The target is a PIN domain nuclease from Sphingomonas, a component of a toxin-antitoxin system.

Target sequence: MKLLIDTHVAIWWALGNEKLSLQGRALIGDPGNDISVSIATLWEIAVKNALQRSEPIGVSVDTAARLMDEAGFDVLAIERRHLLAIERLPLHHRDPFDRMLVAQAAVDGYRLVTHDRALAAYGDHVLLV

Its site combines helix and strand residues with loops around G16, P31 and G72. A 63-residue helical minibinder meets it mainly through its second helix.

Starting binder: QSPRNRARRLLRRIVLREVAEEAAGASEEQRRKGKRVLQYDIRQGITDPEELVAKYREFLARQ

Predicted structure:
């Protein structure tokens, strides 16, 4: 399967964090799957770190980029087709970073791997872990 | 990070060093997949470096 993993799933895998479910680990560890992370994940980390929120992602952008490279994830760029898709995306969720991931997965034929149950409203291409 | 996670990262690093020549000959896609397979196997409880090296070397040799 072509899998797009969200920010938390990517960081949890890279750091060996046990918050990542056994199902999430099996999906990412399966060589039959192609694992990608969006550049939007690095953007989310940058934005949230710059805002100095009470619950930051816990890593710098530079550290996150290095961790994803070491993990062997492909990095997906954001393209115009993804931006156009966001405008037509049903309003089940308001977080712009999550909406970008849903749009990229839908347009490019990925399944979105996430811990966020609210995203399941977007359909069967959302894999809850 | 727990002591177990530090030990797992060290084990992973040792194995990757041992197969560096095979990794250099493999495709970029195979190297990326191999990194995830290795980390998964270590988390499943495989701790023997020789077993991991043999398995990962075989994985990298596939075409």
């Amino acid at each position: 399967m072509k899998l797009l993993i969200d920010t938390h799933v990517a960081i949890w895998w890279a750091l060996g964090n046990e918050k990542l479910s056994l199902q999430g680990r099996a999906l990412i560890g399966d060589p039959g799957n192609d694992i990608s992370v969006s550049i939007a994940t690095l953007w989310e980390i940058a934005v949230k770190n710059a805002l100095q929120r009470s619950e930051p992602i816990g890593v710098s952008v530079d550290t996150a980029a290095r961790l994803m490279d070491e993990a062997g994830f492909d990095v997906l760029a954001i393209e115009r087709r993804h931006l156009l898709a966001i405008e037509r995306l049903p309003l089940h969720h308001r977080d712009p970073f999550d909406r970008m991931l849903v749009a990229q997965a839908a347009v490019d034929g990925y399944r979105l791997v996430t811990h966020d149950r609210a995203l399941a409203a977007y359909g069967d291409h959302v894999l809850l872990v | 990070q727990s002591p177990r996670n530090r030990a797992r990262r060290l084990l992973r690093r040792i194995v990757l060093r041992e197969v560096a020549e095979e990794a250099a000959g493999a495709s970029e896609e195979q190297r990326r997949k191999g990194k995830r397979v290795l980390q998964y196997d270590i988390r499943q409880g495989i701790t023997d470096p020789e077993e991991l090296v043999a398995k990962y070397r075989e994985f990298l040799a596939r075409q």

All structures and binding outcomes here are computed predictions, not measurements. Every mutation is made in the binder, on the best design so far, called the baseline.

## Trial 1: R32->Q

R32, in helix 2, packs against target G72 and D74 and forms a salt bridge with D74. Relative to the baseline, R32->Q is predicted to disfavor complex formation. Glutamine still touches G72 but offers D74 only a hydrogen bond, probably a poor substitute for a positive charge.

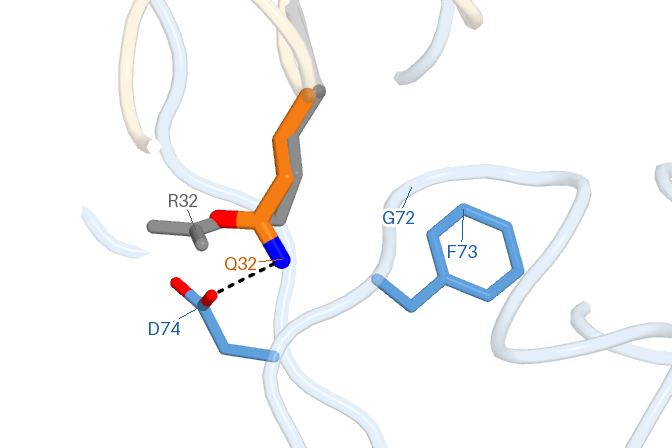
R32->Q near target G72, F73 and D74, with the old side chain gray, the new one orange and target residues blue. The close-ups each come from a single predicted structure, whose polar contacts are dashed; some don't hold up in repeat predictions, and the text doesn't count them.

## Trial 2: R12->I

R12, in helix 1, hydrogen-bonds to the backbone of target E70. In the R12->I variant, the modelled interaction is strengthened, and this becomes the baseline. Isoleucine makes no lasting contact, so the benefit may be indirect: binder R9 gains a salt bridge to target E70, and binder K35 a bond to the target's D69 backbone.

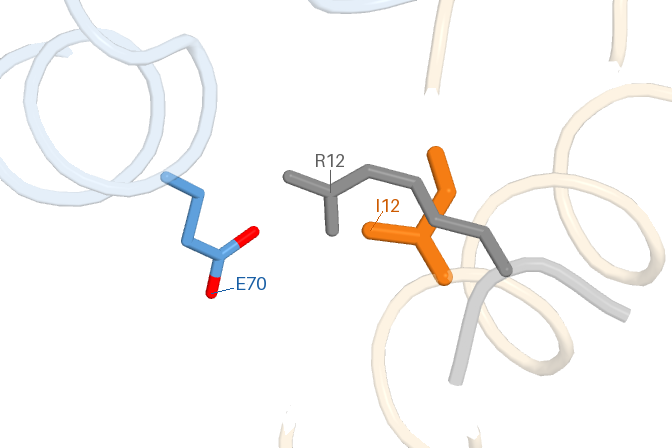
R12->I beside target E70.

## Trial 3: R9->G and Q39->R

R9 in helix 1 pairs with target E70, while Q39 in helix 2 rests against target W13 and hydrogen-bonds to it and the E70 backbone. If both mutations are introduced, predicted binding is severely impaired, with no reliable pose. Glycine may loosen the helix, or arginine may crowd W13; the effects cannot be separated.

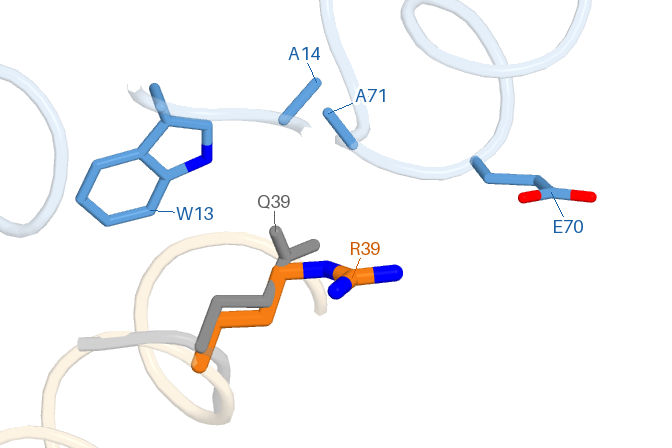
Q39->R with target W13, A14, E70 and A71.

## Trial 4: Y40->W

Y40, in helix 2, lies across target R25, A26 and G29. Following Y40->W, the modelled complex is about equally stable, and tyrosine stays. Tryptophan lies on target G29 and P31 in a shifted pose, where contacts gained and lost may cancel.

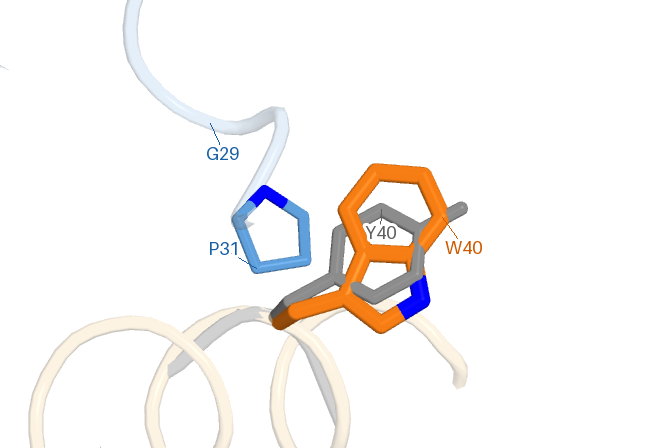
Y40->W near target G29 and P31, with the old binder laid onto the new pose.

## Trial 5: R36->G and R43->A

Both arginines sit in helix 2. R36 bonds to the backbone of target I28, N33 and G72 and packs against I28, I35, G72 and F73. R43 bonds to the backbone of target W12 and W13, near positively charged R25. Relative to the baseline, the pair is predicted to strongly disfavor complex formation, and no dependable pose emerges. Losing R36's network is a plausible cause, though neither mutation is isolated.

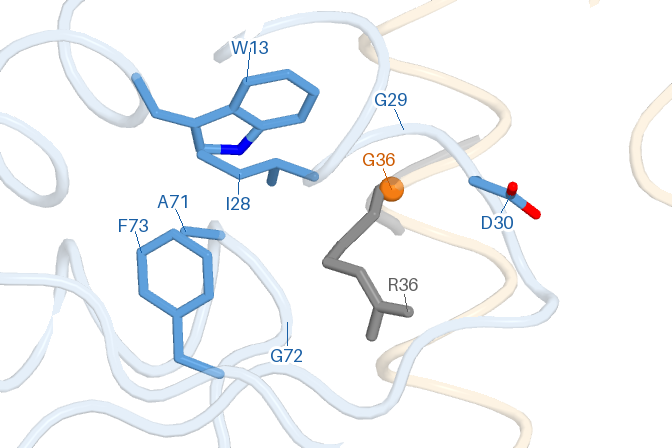
R36->G overlaid on the earlier pose, near target W13, I28, G72 and F73.

## Trial 6: R36->H

Here R36, with its three backbone partners, changes alone. In the R36->H variant, the computed interaction is weakened. Histidine keeps the bonds to target I28 and N33 and touches P31 and I35, but appears too short to reach G72 and F73.

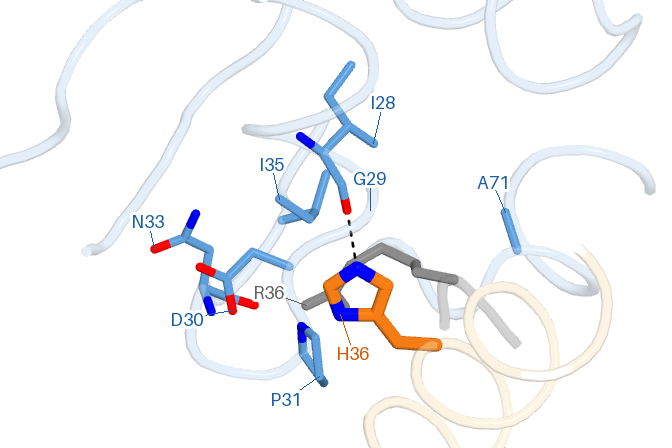
R36->H among target I28, P31, N33 and I35.

## Trial 7: R32->Y

In this baseline, R32 packs against target G72 and D74 without a steady salt bridge. If R32->Y is introduced, predicted binding is heavily impaired, and the binder cannot be placed with confidence. A rigid, neutral ring may fit poorly where a flexible cation lies beside an aspartate.

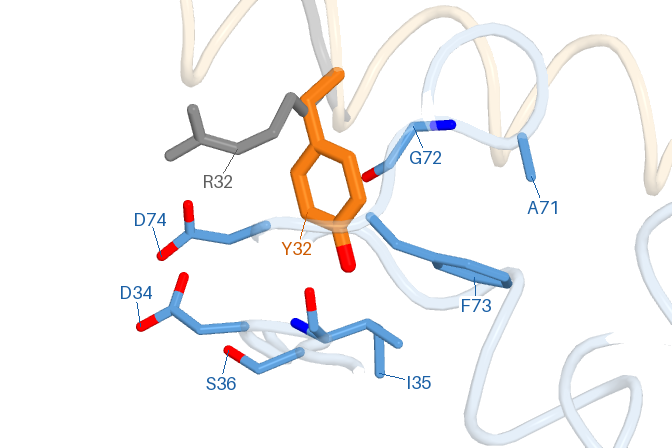
R32->Y superposed on the earlier pose, with target G72, F73 and D74.

## Trial 8: R4->W and Y40->F

R4 in helix 1 forms a salt bridge with target E18, and Y40 covers target R25, A26 and G29. Following both mutations, the modelled complex is less stable. W4 finds no steady partner, while F40 packs against target W13, R25 and G29. The lost salt bridge could be responsible, but so could the missing tyrosine hydroxyl.

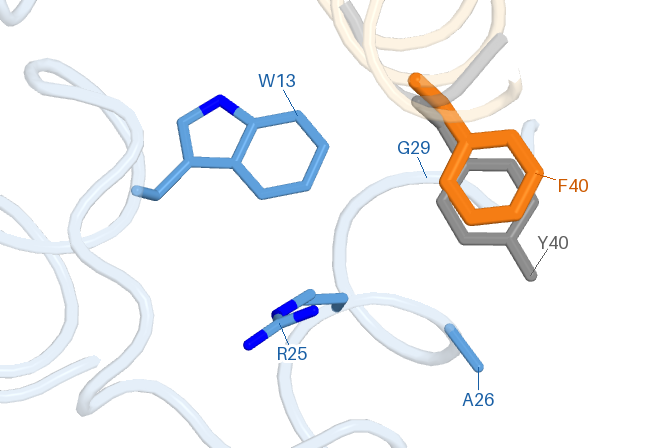
Y40->F with target W13, R25, A26 and G29.

## Trial 9: R36->T

R36 spans the target from I28 to G72 and F73. Relative to the baseline, R36->T is predicted to greatly disfavor complex formation, leaving the pose uncertain. Threonine probably cannot bridge that distance, and its branched side chain is less suited to a helix.

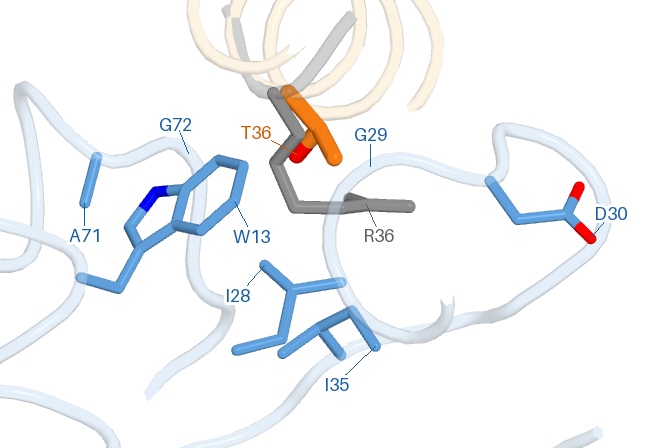
R36->T placed on the earlier pose, near target I28, I35 and G72.

## Trial 10: Q39->L

Q39 packs against target W13 and hydrogen-bonds to it and to the E70 backbone. In the Q39->L variant, the computed interaction is much weaker, with no convincing pose. Leucine is similar in size but has no polar group, suggesting that the amide's hydrogen bonds matter.

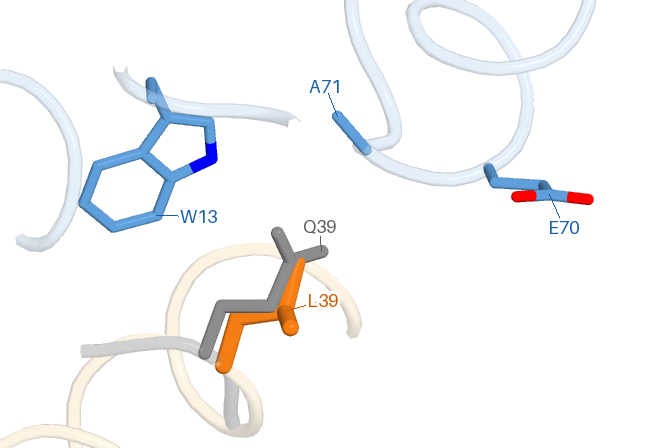
Q39->L with target W13, E70 and A71.

## Trial 11: R32->E

R32 lies against target G72 and the acidic D74. If R32->E is introduced, predicted binding drops sharply and no reliable pose remains. Glutamate likely repels D74, consistent with a preference for positive charge here.

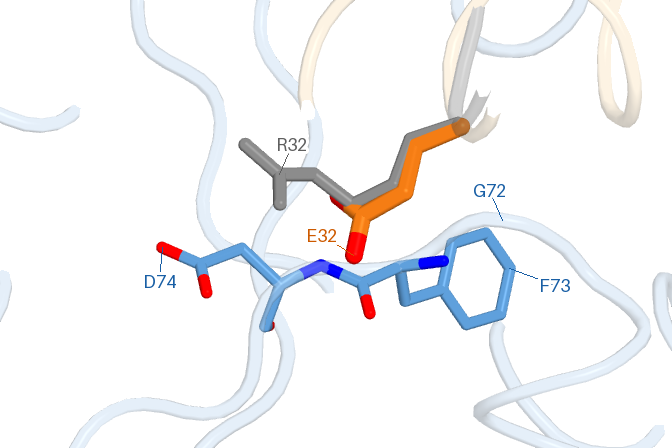
R32->E overlaid on the earlier pose, beside target G72, F73 and D74.

## Trial 12: K35->Y and R36->Q

K35, in helix 2, forms a salt bridge and a backbone hydrogen bond with target D69 and touches E70 and G72. Its neighbor R36 holds the backbone of target I28, N33 and G72. Following both mutations, the modelled complex is far less stable and lacks a trustworthy pose. Two long cations disappear from an acidic, carbonyl-rich surface, and either loss might suffice.

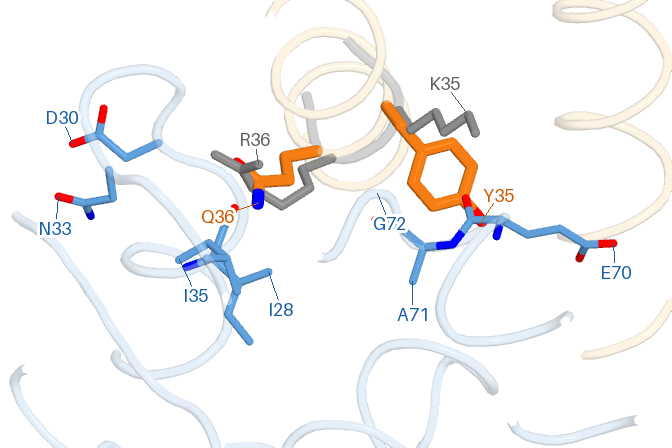
K35->Y and R36->Q on the earlier pose, near target I28, N33, E70 and G72.

## Trial 13: Q1->L and I12->K

Neither Q1, in the N-terminal loop, nor I12, in helix 1, touches the target steadily. Relative to the baseline, the pair is predicted to favor complex formation, and both are carried forward. L1 packs against target L15, K12 bonds to the target's E70 backbone, and binder N5 gains a bond to the backbone of target G16. These may steady the binder's first helix, though neither mutation can be credited alone.

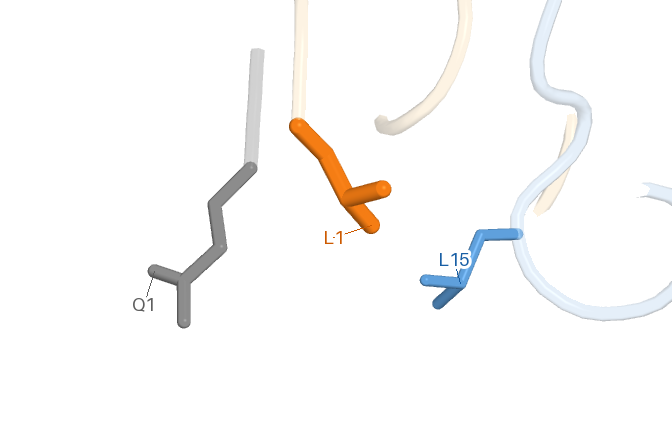
Q1->L beside target L15.

## Trial 14: Y40->W

In the baseline carrying L1 and K12, Y40 still covers target R25, A26 and G29. In this Y40->W variant, the predicted interaction is greatly weakened. Tryptophan touches the same residues, so the contacts do not explain the drop. Since the same mutation is neutral in trial 4, its effect seems to depend on the surrounding design.

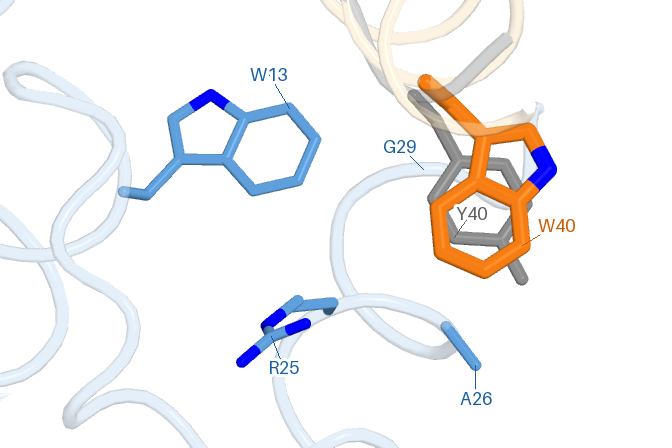
Y40->W with target W13, R25, A26 and G29.

## Trial 15: K35->Y

K35 now bonds to the backbone of target D69 and packs against A71 and G72. If K35->Y is introduced alone, predicted binding is badly impaired, with no well-defined pose. A bulky neutral ring probably cannot replace a flexible amine beside the target's acidic D69 and E70.

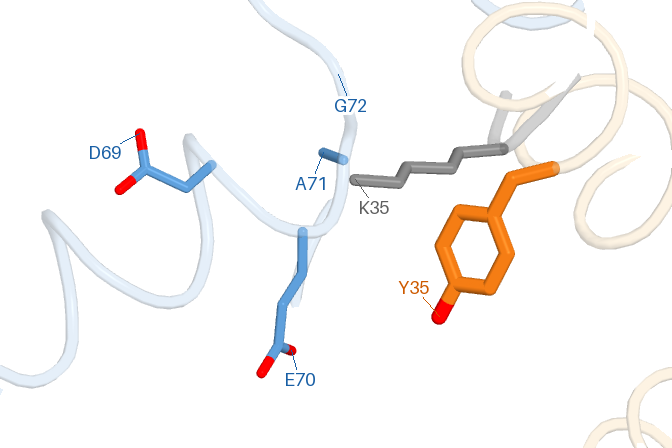
K35->Y with target D69, E70, A71 and G72.

## Trial 16: R43->E

R43 bonds to the backbone of target G16 and N17 but presses against target R25, another positive charge. Following R43->E, the modelled complex is more stable, and the variant becomes the baseline. E43 forms a salt bridge with R25, and turning repulsion into attraction likely outweighs the lost backbone bonds. Binder R36 also regains its bond to target G72.

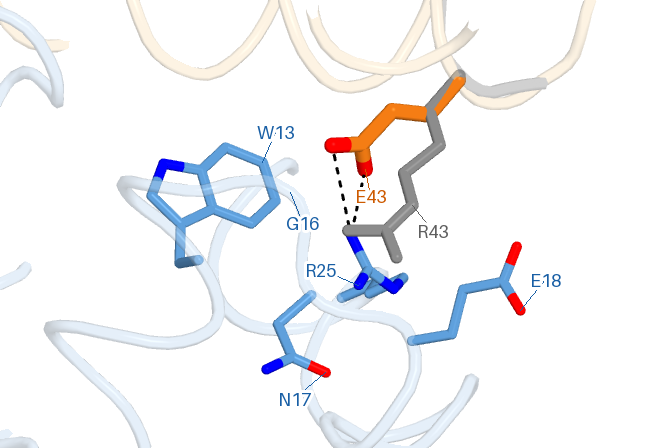
R43->E near target G16, N17 and R25.

## Trial 17: R36->S

R36 bonds to the backbone of target I28, N33 and G72 and packs against W13, I28, I35, G72 and F73. Relative to the baseline, R36->S is predicted to strongly disfavor complex formation, and no credible pose appears. Serine is presumably too small to supply either the packing or the bonds.

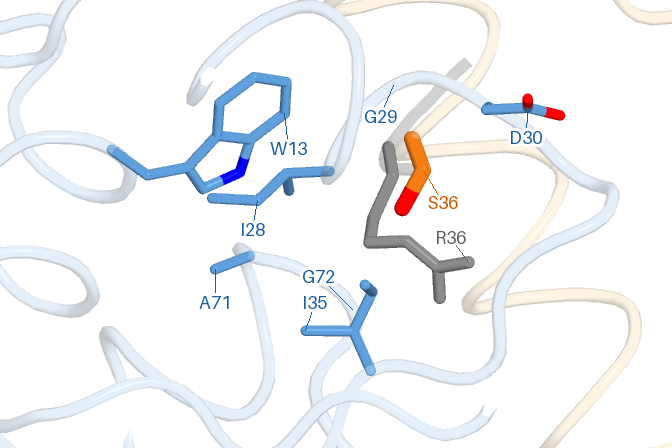
R36->S superposed on the earlier pose, near target W13, I28, I35 and G72.

## The resulting design

The best design comes from trial 16 and differs from the start by Q1->L, R12->K and R43->E. Its predicted binding is far better than the starting design's, and its interface is modelled with confidence.

Final binder: LSPRNRARRLLKRIVLREVAEEAAGASEEQRRKGKRVLQYDIEQGITDPEELVAKYREFLARQ

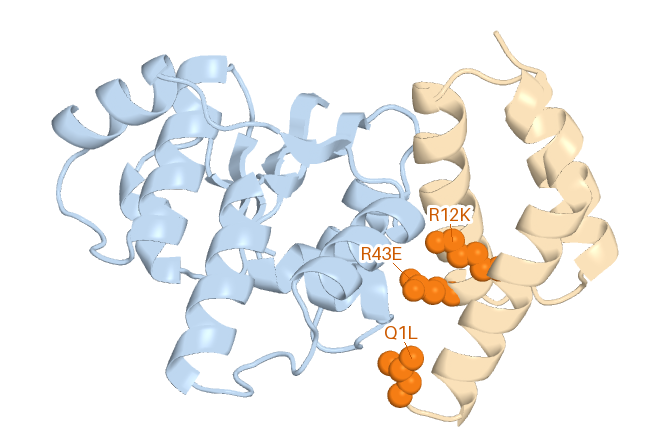
The final complex, with the target pale blue, the binder pale orange and side chains that differ from the start as orange spheres.

## What the target wants

The predictions favor an interface carried by binder helix 2. Position 36 wants arginine, long enough to pack against target I35 and F73 while bonding to several backbone groups. Positions 32 and 35 favor flexible cations near target D74 and D69, whereas position 43 favors glutamate opposite target R25. Glutamine suits position 39 beside target W13, and tyrosine is the safest choice at 40. Toward the binder's N-terminus, L1 and K12 are favored as a pair, with R4 retained opposite target E18.

The predictions argue against shortening R36, placing tyrosine at 32 or 35, putting an acid beside target D74, or swapping the Q39 amide for leucine. Tryptophan at 40 is at best neutral.